Interviewer: The target is a PadR family transcriptional regulator from Actinomycetes: MRERTFLILLALTPQARDGSGITRAVRELSGGAVSLRAATLYGELDRLTGCELIEVDREEAWRGRMRRYYRLDYHGAIELDRQSALRRRAAAMGGGAGAAMGGGLGAGGGSLWRILLRGLSH

The starting nanobody, numbered sequentially, is: QVQLQESGGGLVQTGGSLRLSCKASGRTSDVGNIAWSRQAPGKQREFVASITVLIGFSYYSGSVKGRFTVSRDNAKETVYLQMNDLKPEDSAVYYCAAYRYGADVLRPDAPAYWGRGTQVTVSS

Co-folded model of the target and the binder:
């Protein structure tokens, strides 16, 4: 699973979000490192919806436009939890070697890992 | 092996509340999902609610959504089921079950470790 896909699913764990809300949450979760362009975001949202990992939560009319909100699907939550466990284990196994190198998966994985373990808000 | 112990069941009046606990012990490192199911006499066991251990994503059956809340305390290795606005049809033995990461707890054949259950009785 790609990092941007993982972050999109993670962004949806506390609440349903529209496209701009997902972009903001992904940027916050990544400490500013991941900024999704609209074409990339909506292409990924369409793919994830087709795979049944997310679903449309609701659509709202706002200032003559339709806003579509997405939520994490049950299967998406299971897959996200599996992927989180894999990343947690990879970070733990790399900790000894990564500490000696000072910039590996452990450093990046540690930050994202703590956000994951605490959820998206807080 | 994973051992599960349910507690908190009892007799309550319609409209009342109960909180169930499910304490996990043993080799819990591969447990990714904890689910509550219930079985009334003469009926099939039915899914009630689940929560993912790392993410804390909760999922509910339609019959309990809005009335029941599942939560977890990973430090205590305990999952809770808060049951509000109880109805006589909620009367059952409630079981918790532990599943591996990525398991679909809605599939009847999904491998799980099961608790012994706790009785909930809702009087009219």
């Amino acid at each position: 699973m790609r990092e941007r896909t993982f972050l999109i699913l993670l962004a949806l764990t506390p609440q349903a979000r529209d496209g701009s809300g997902i972009t903001r949450a992904v940027r916050e979760l990544s400490g500013g490192a991941v900024s999704l362009r609209a074409a990339t975001l909506y292409g990924e949202l369409d793919r994830l919806t087709g795979c049944e990992l997310i679903e449309v939560d609701r659509e709202e009319a706002w200032r003559g436009r339709m806003r579509r909100y997405y939520r994490l699907d049950y299967h998406g939550a299971i897959e996200l939890d599996r992927q989180s466990a894999l990343r947690r284990r990879a970070a733990a196994m790399g900790g000894g070697a990564g500490a000696a190198m000072g910039g590996g998966l452990g450093a990046g994985g540690g930050s994202l890992w703590r956000i994951l373990l605490r959820g998206l808000s807080h | 092996q994973v051992q599960l112990q349910e507690s908190g069941g009892g007799l309550v009046q319609t409209g009342g509340s109960l909180r169930l606990s499910c304490k996990a012990s043993g080799r819990t490192s591969d447990v990714g999902n904890i689910a509550w199911s219930r079985q009334a006499p003469g009926k099939q066991r039915e899914f009630v609610a689940s929560i993912t251990v790392l993410i804390g994503f909760s999922y509910y059956s339609g019959s309990v959504k809005g009335r029941f809340t599942v939560s977890r305390d990973n430090a205590k290795e305990t999952v809770y089921l808060q049951m509000n606005d109880l109805k006589p049809e909620d009367s059952a033995v409630y079981y918790c079950a532990a599943y591996r990461y990525g398991a679909d707890v809605l599939r009847p054949d999904a491998p799980a470790y099961w608790g012994r259950g706790t009785q909930v009785t809702v009087s009219s």

Designer: Every structure and binding effect here is computed rather than measured.

Interviewer: What happens to binding if we go with Y59V?

Designer: Very little is predicted to change, so the parent stays. In CDR2, valine rests against target Y74 as tyrosine does, suggesting this contact doesn't require a ring.

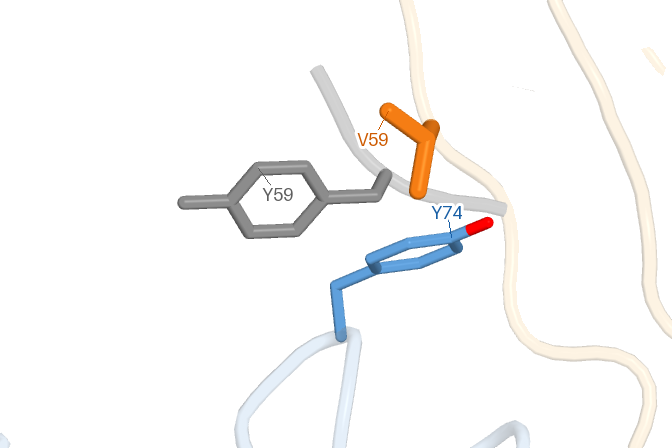
Y59V beside target Y74, with the old side chain gray, the new one orange and the target blue. Throughout, dashed lines are the polar contacts of just the one model drawn; a bond that most other predictions lack is treated as absent in the text.

Interviewer: Does G32R+Y59H damage the interface?

Designer: Yes, predicted binding suffers badly, and we keep the parent. Its CDR1 G32 grazes target D81 and its Y59 meets target Y74, but the variant finds no reliable pose. Either edit could be responsible.

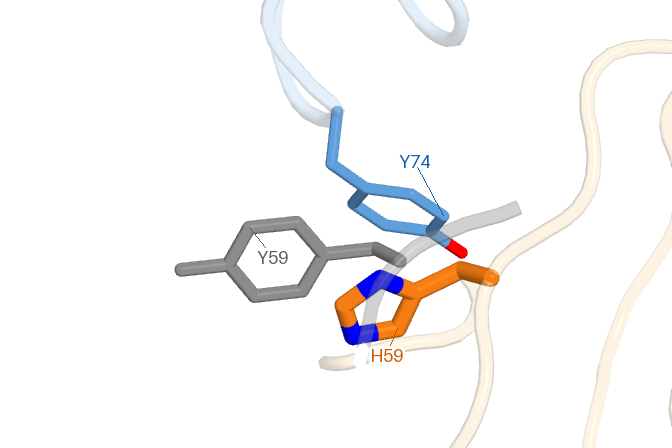
Y59H with target Y74.

Interviewer: Is binding preserved in F57V+A112G?

Designer: No, it's predicted to fall. CDR2's F57 lies against target L72 and A77, while the smaller valine touches T13 and A77, losing L72. Binder position 112 makes no steady contact either way, so I suspect the missing ring, though the edits aren't separated.

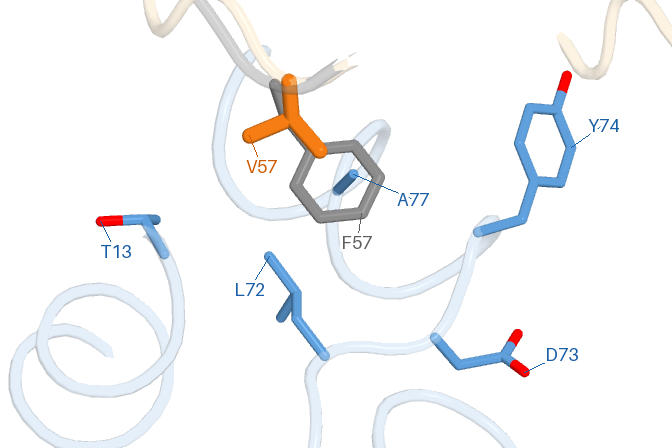
F57V with target T13, L72 and A77.

Interviewer: What does Y101H do?

Designer: It improves predicted binding and becomes the parent. The CDR3 tyrosine leans on target D81, R82 and A85. Histidine gives up R82 but adds a hydrogen bond to D81, plausibly because its compact ring places a donor near the carboxylate. The pose shifts too, bringing binder F57 onto target Y74.

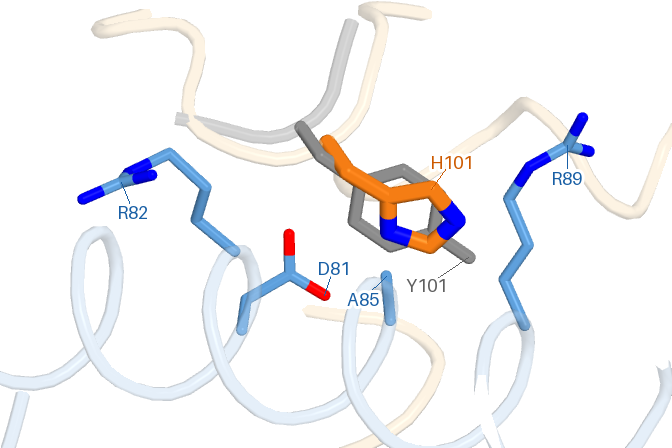
Y101H with target D81, R82 and A85.

Interviewer: Does G32R alone hurt the interface?

Designer: Yes, severely in the prediction, with no dependable pose. Arginine might seem a natural partner for nearby target D81, but there may be no room where glycine sits. This edit could account for the earlier loss with Y59H.

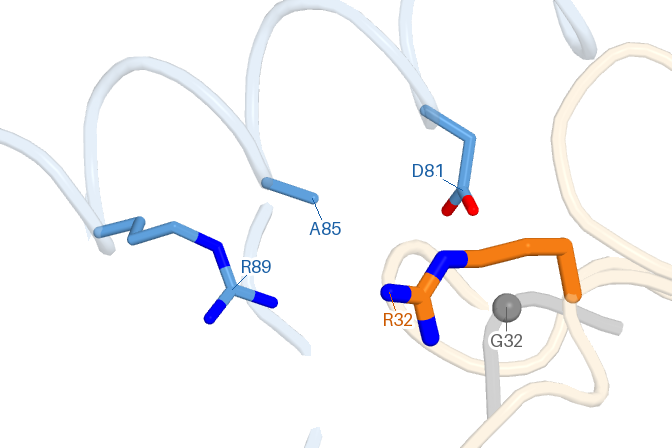
G32R with target D81, A85 and R89.

Interviewer: Does binding survive T52V+V105A?

Designer: It's predicted to improve, and both edits carry forward. CDR2's T52 only brushes target A77 and I78, whereas valine packs against A77 and D81. Swapping a hydroxyl for a methyl may suit that partly nonpolar helix face. Binder position 105 hydrogen-bonds to target Y74 through its backbone, which alanine preserves. The pose also moves, so credit is hard to divide.

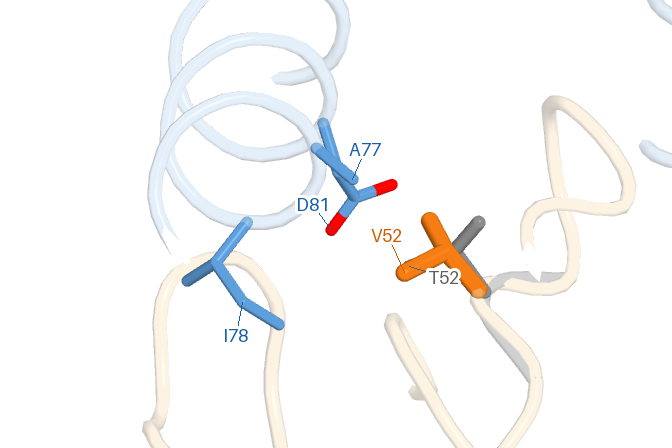
T52V with target A77, I78 and D81, the old binder laid onto the new pose.

Interviewer: What happens with T28F+G32N+N33W+L54Y?

Designer: Predicted binding drops sharply, leaving no trustworthy pose. In the parent, T28 contacts target L105, G32 and N33 skim target D81 and I78, and L54 meets target L116 and L120. Every replacement is bulkier, so crowding is plausible, but no single culprit emerges.

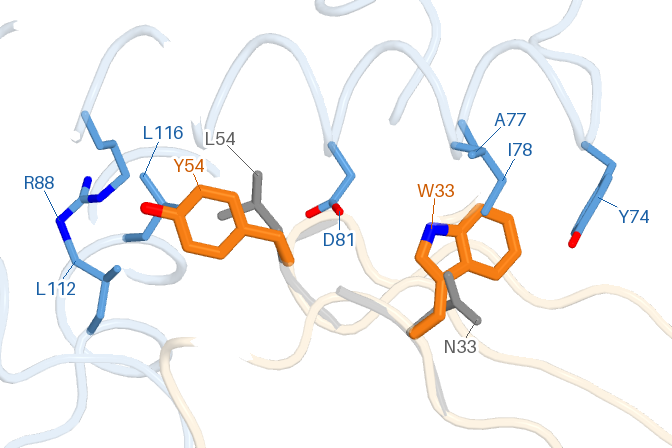
L54Y and N33W with target I78, D81 and L116, the variant laid onto the parent's pose.

Interviewer: Would V31T+V52T+F57Y+A105V harm the interface?

Designer: Yes, binding likely suffers. Binder T31 loses target L105, and T52 retreats to a light touch on target A77. Binder Y57 gains hydrogen bonds to the target backbone at L72 and Y74, and V105 keeps its own backbone bond. Extra hydrogen bonds apparently don't guarantee a gain when packing is lost elsewhere.

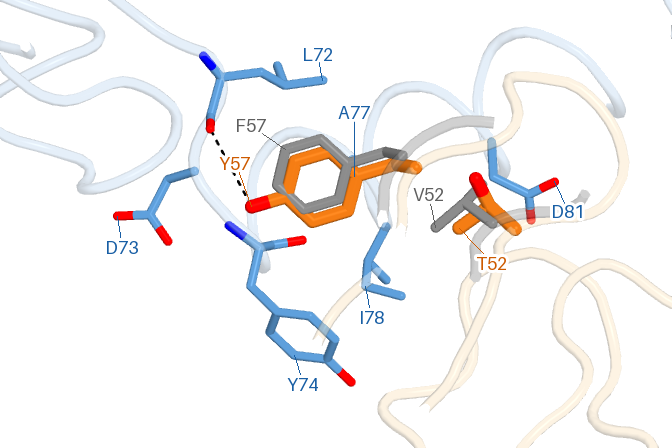
F57Y and V52T with target L72, Y74, A77 and D81.

Interviewer: Is binding retained in V31I+N33S+S50G+S58T?

Designer: Retained and improved, by prediction, making this the parent. The contacts don't explain why. Binder position 31 loses target L105, 33 still grazes target I78, 50 loses its faint touch on target Y74, and 58 stays out of contact. Loop shape might be responsible.

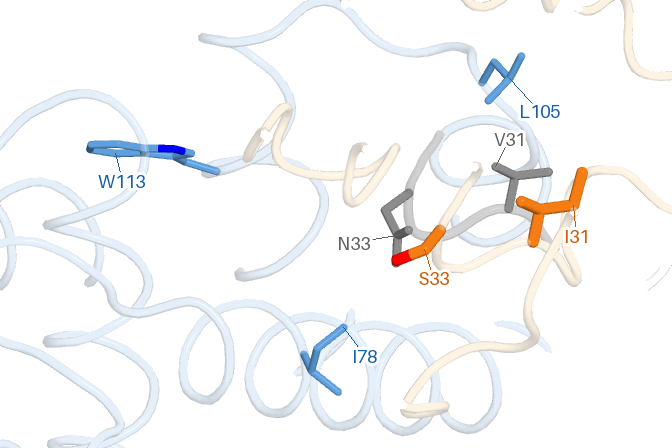
V31I and N33S with target I78, L105 and W113.

Interviewer: What if we go with V52L+D104N?

Designer: Predicted binding gets weaker. Leucine reaches target A77 and I78 as well as D81, but the pose shifts, with binder I55 losing target T13 and F57 losing target D73. In CDR3, asparagine keeps aspartate's hydrogen bond to target Y74 but not its packing. Either the added bulk or the lost charge could matter.

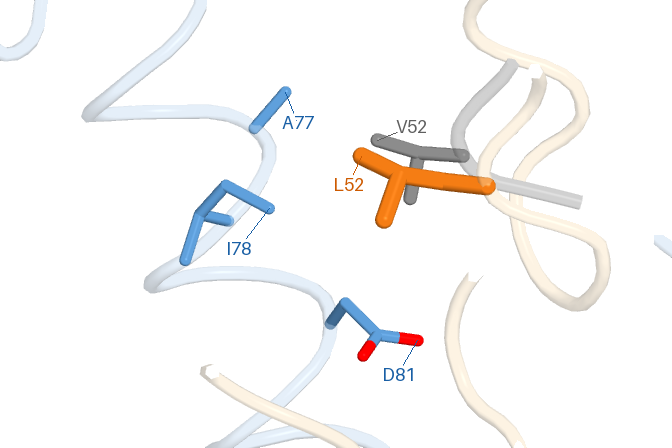
V52L with target A77, I78 and D81.

Interviewer: Does S29Y+H101Y+G102E+A103Y damage the interface?

Designer: Yes, the predicted loss is large. Binder Y29 gains target L112, and Y103 has no steady partner. H101 and G102 both hydrogen-bond to target D81 in the parent, while their replacements bond to R89 and R82 instead. Letting go of D81 is a likely cost.

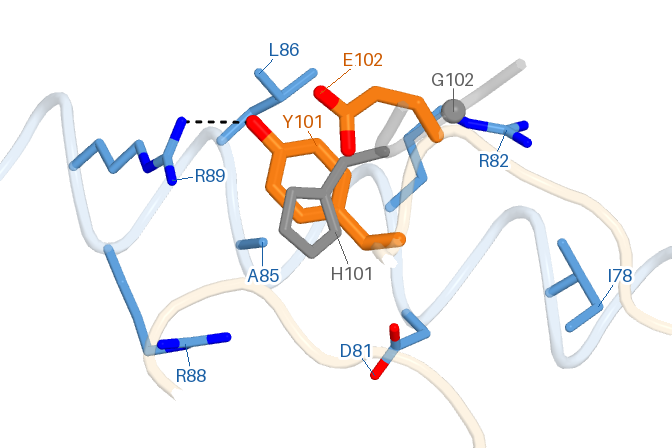
H101Y and G102E with target D81, R82, A85 and R89.

Interviewer: Is binding preserved in S29T+G102E?

Designer: No, it's predicted to be far weaker, with no convincing pose. Binder S29 has no steady contact, while G102 bonds to target D81 through its backbone. I suspect the glutamate, which brings bulk and negative charge near that aspartate, though it isn't tested alone.

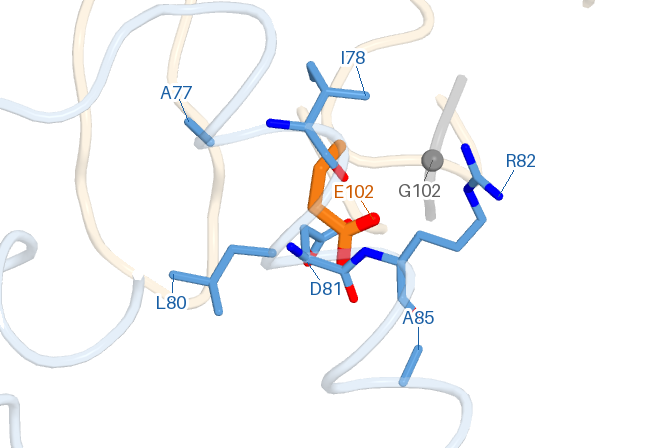
G102E with target D81 and R82, the variant laid onto the parent's pose.

Interviewer: What does S29A do to binding?

Designer: It's roughly unchanged in the prediction, so the parent stays. Neither serine nor alanine steadily touches the target from this CDR1 position, and the hydroxyl seems dispensable.

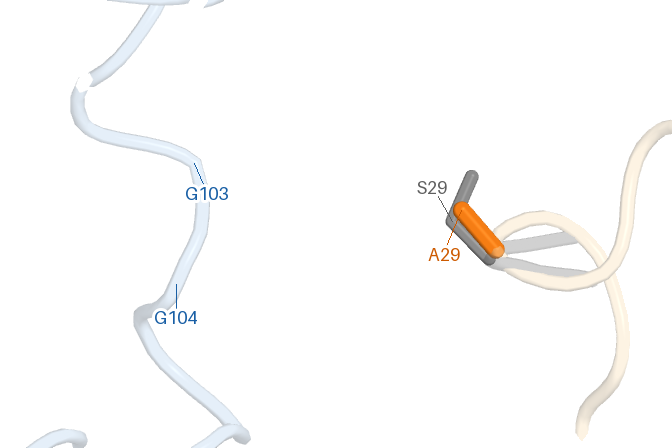
S29A with target G103 and G104.

Interviewer: Would T28S+Y59I hurt the interface?

Designer: No, binding likely holds, without displacing the parent. Binder position 28 has no steady contact before or after. Isoleucine packs on target Y74 as tyrosine and valine do, again suggesting that a nonpolar surface is enough.

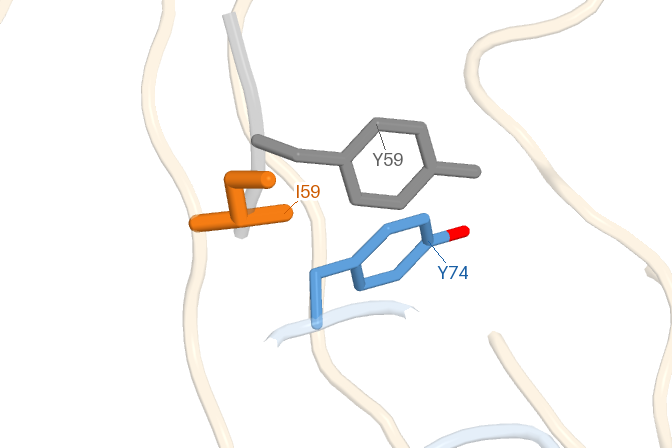
Y59I with target Y74.

Interviewer: Does binding hold up in S33N+G50S+V52T+V53I?

Designer: No, predicted binding is reduced. Binder N33 and S50 only graze the target, and position 53 stays clear. T52 gives up valine's packing on target D81, and binder D104 loses its packing on target Y74 while bonding to H75. That fits a preference for valine at 52 without proving it.

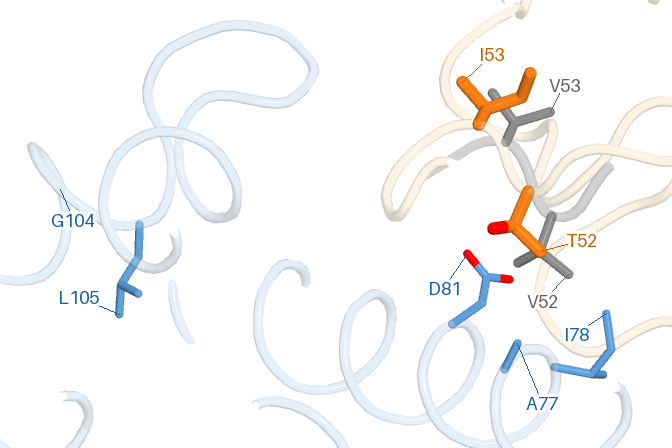
V52T and V53I with target A77, I78 and D81.

Interviewer: What happens with A103P?

Designer: Predicted binding gets much weaker. Alanine skims target Y74 and I78, and proline skims I78 and R82, which explains little. Proline restricts the backbone and lacks an amide hydrogen, so it may disturb CDR3 between binder G102 and D104, which bond to target D81 and Y74.

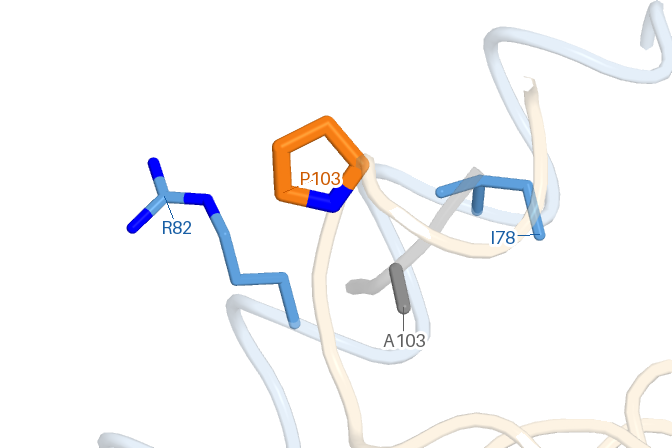
A103P with target I78 and R82.

Interviewer: Does G32Q+V52T damage the interface?

Designer: Yes, binding likely suffers heavily. Glutamine packs on target I78 and bonds to its backbone, while T52 makes only faint contact. The pose shifts, and although binder L54 gains target D81, binder H101 loses it. A side chain at 32 may be pushing CDR3 aside.

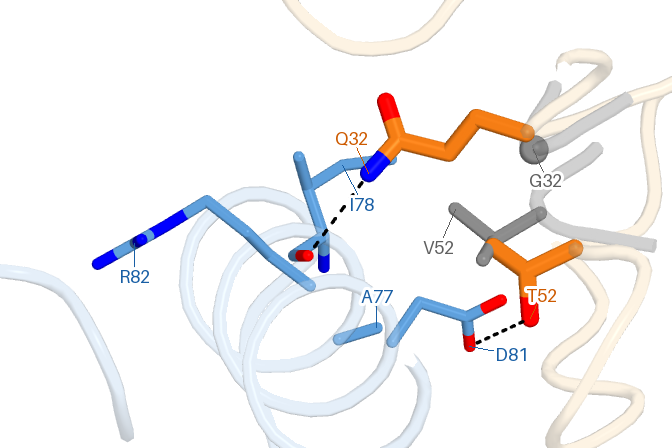
V52T and G32Q with target A77, I78 and D81.

Interviewer: Is binding preserved in S29F+V52I+I55T+H101P?

Designer: No, it's predicted to decline. Binder F29 gains target L105, G106 and L112, and I52 adds target A77 and I78. However, T55 keeps only target T13, losing isoleucine's hold on A77 and L80, and P101 can't make histidine's hydrogen bond to target D81. Those losses may outweigh the gains.

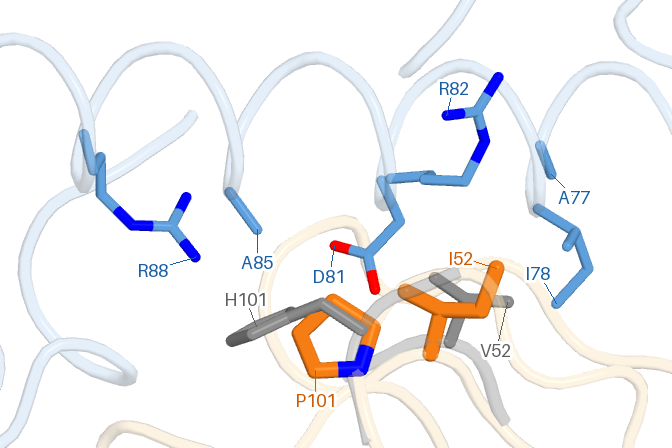
H101P and V52I with target A77, I78, D81 and A85, the old binder laid onto the new pose.

Interviewer: Which design comes out best?

Designer: The one carrying V31I+N33S+S50G+T52V+S58T+Y101H+V105A, with a confidently modelled interface and far better predicted binding than the start: QVQLQESGGGLVQTGGSLRLSCKASGRTSDIGSIAWSRQAPGKQREFVAGIVVLIGFTYYSGSVKGRFTVSRDNAKETVYLQMNDLKPEDSAVYYCAAYRHGADALRPDAPAYWGRGTQVTVSS

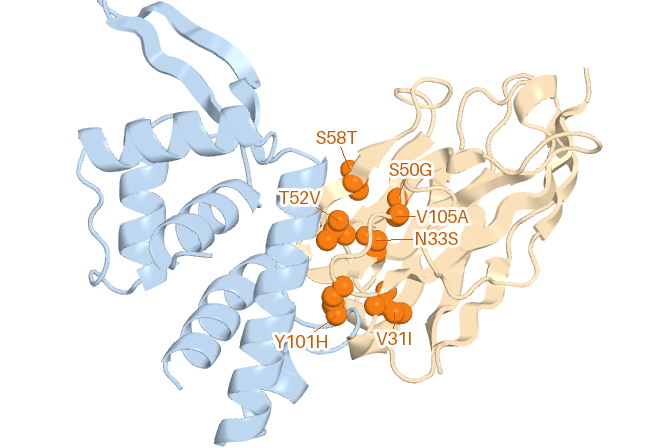
The final complex, target pale blue and binder pale orange, with side chains that differ from the start as orange spheres.

Interviewer: What does this target want from a binder?

Designer: The predictions favor a grip on target Y74 and D81. For D81, they favor histidine at binder 101 and glycine at 102, bonding through side chain and backbone respectively. Y74 takes hydrogen bonds from binder D104 and the backbone of A105, plus packing from L106 and position 59, where tyrosine, valine or isoleucine serves.

In CDR2, they lean toward nonpolar side chains: valine at 52 against target D81, isoleucine at 55 against T13, A77 and L80, and phenylalanine at 57 across L72, D73, Y74 and A77. Those preferences rest on combined edits.

They disfavor arginine at binder 32 and proline at 103 most clearly. Every variant replacing G32 or G102 fares far worse, so keep those glycines, and avoid gaining contacts elsewhere at the expense of the hydrogen bonds to target D81.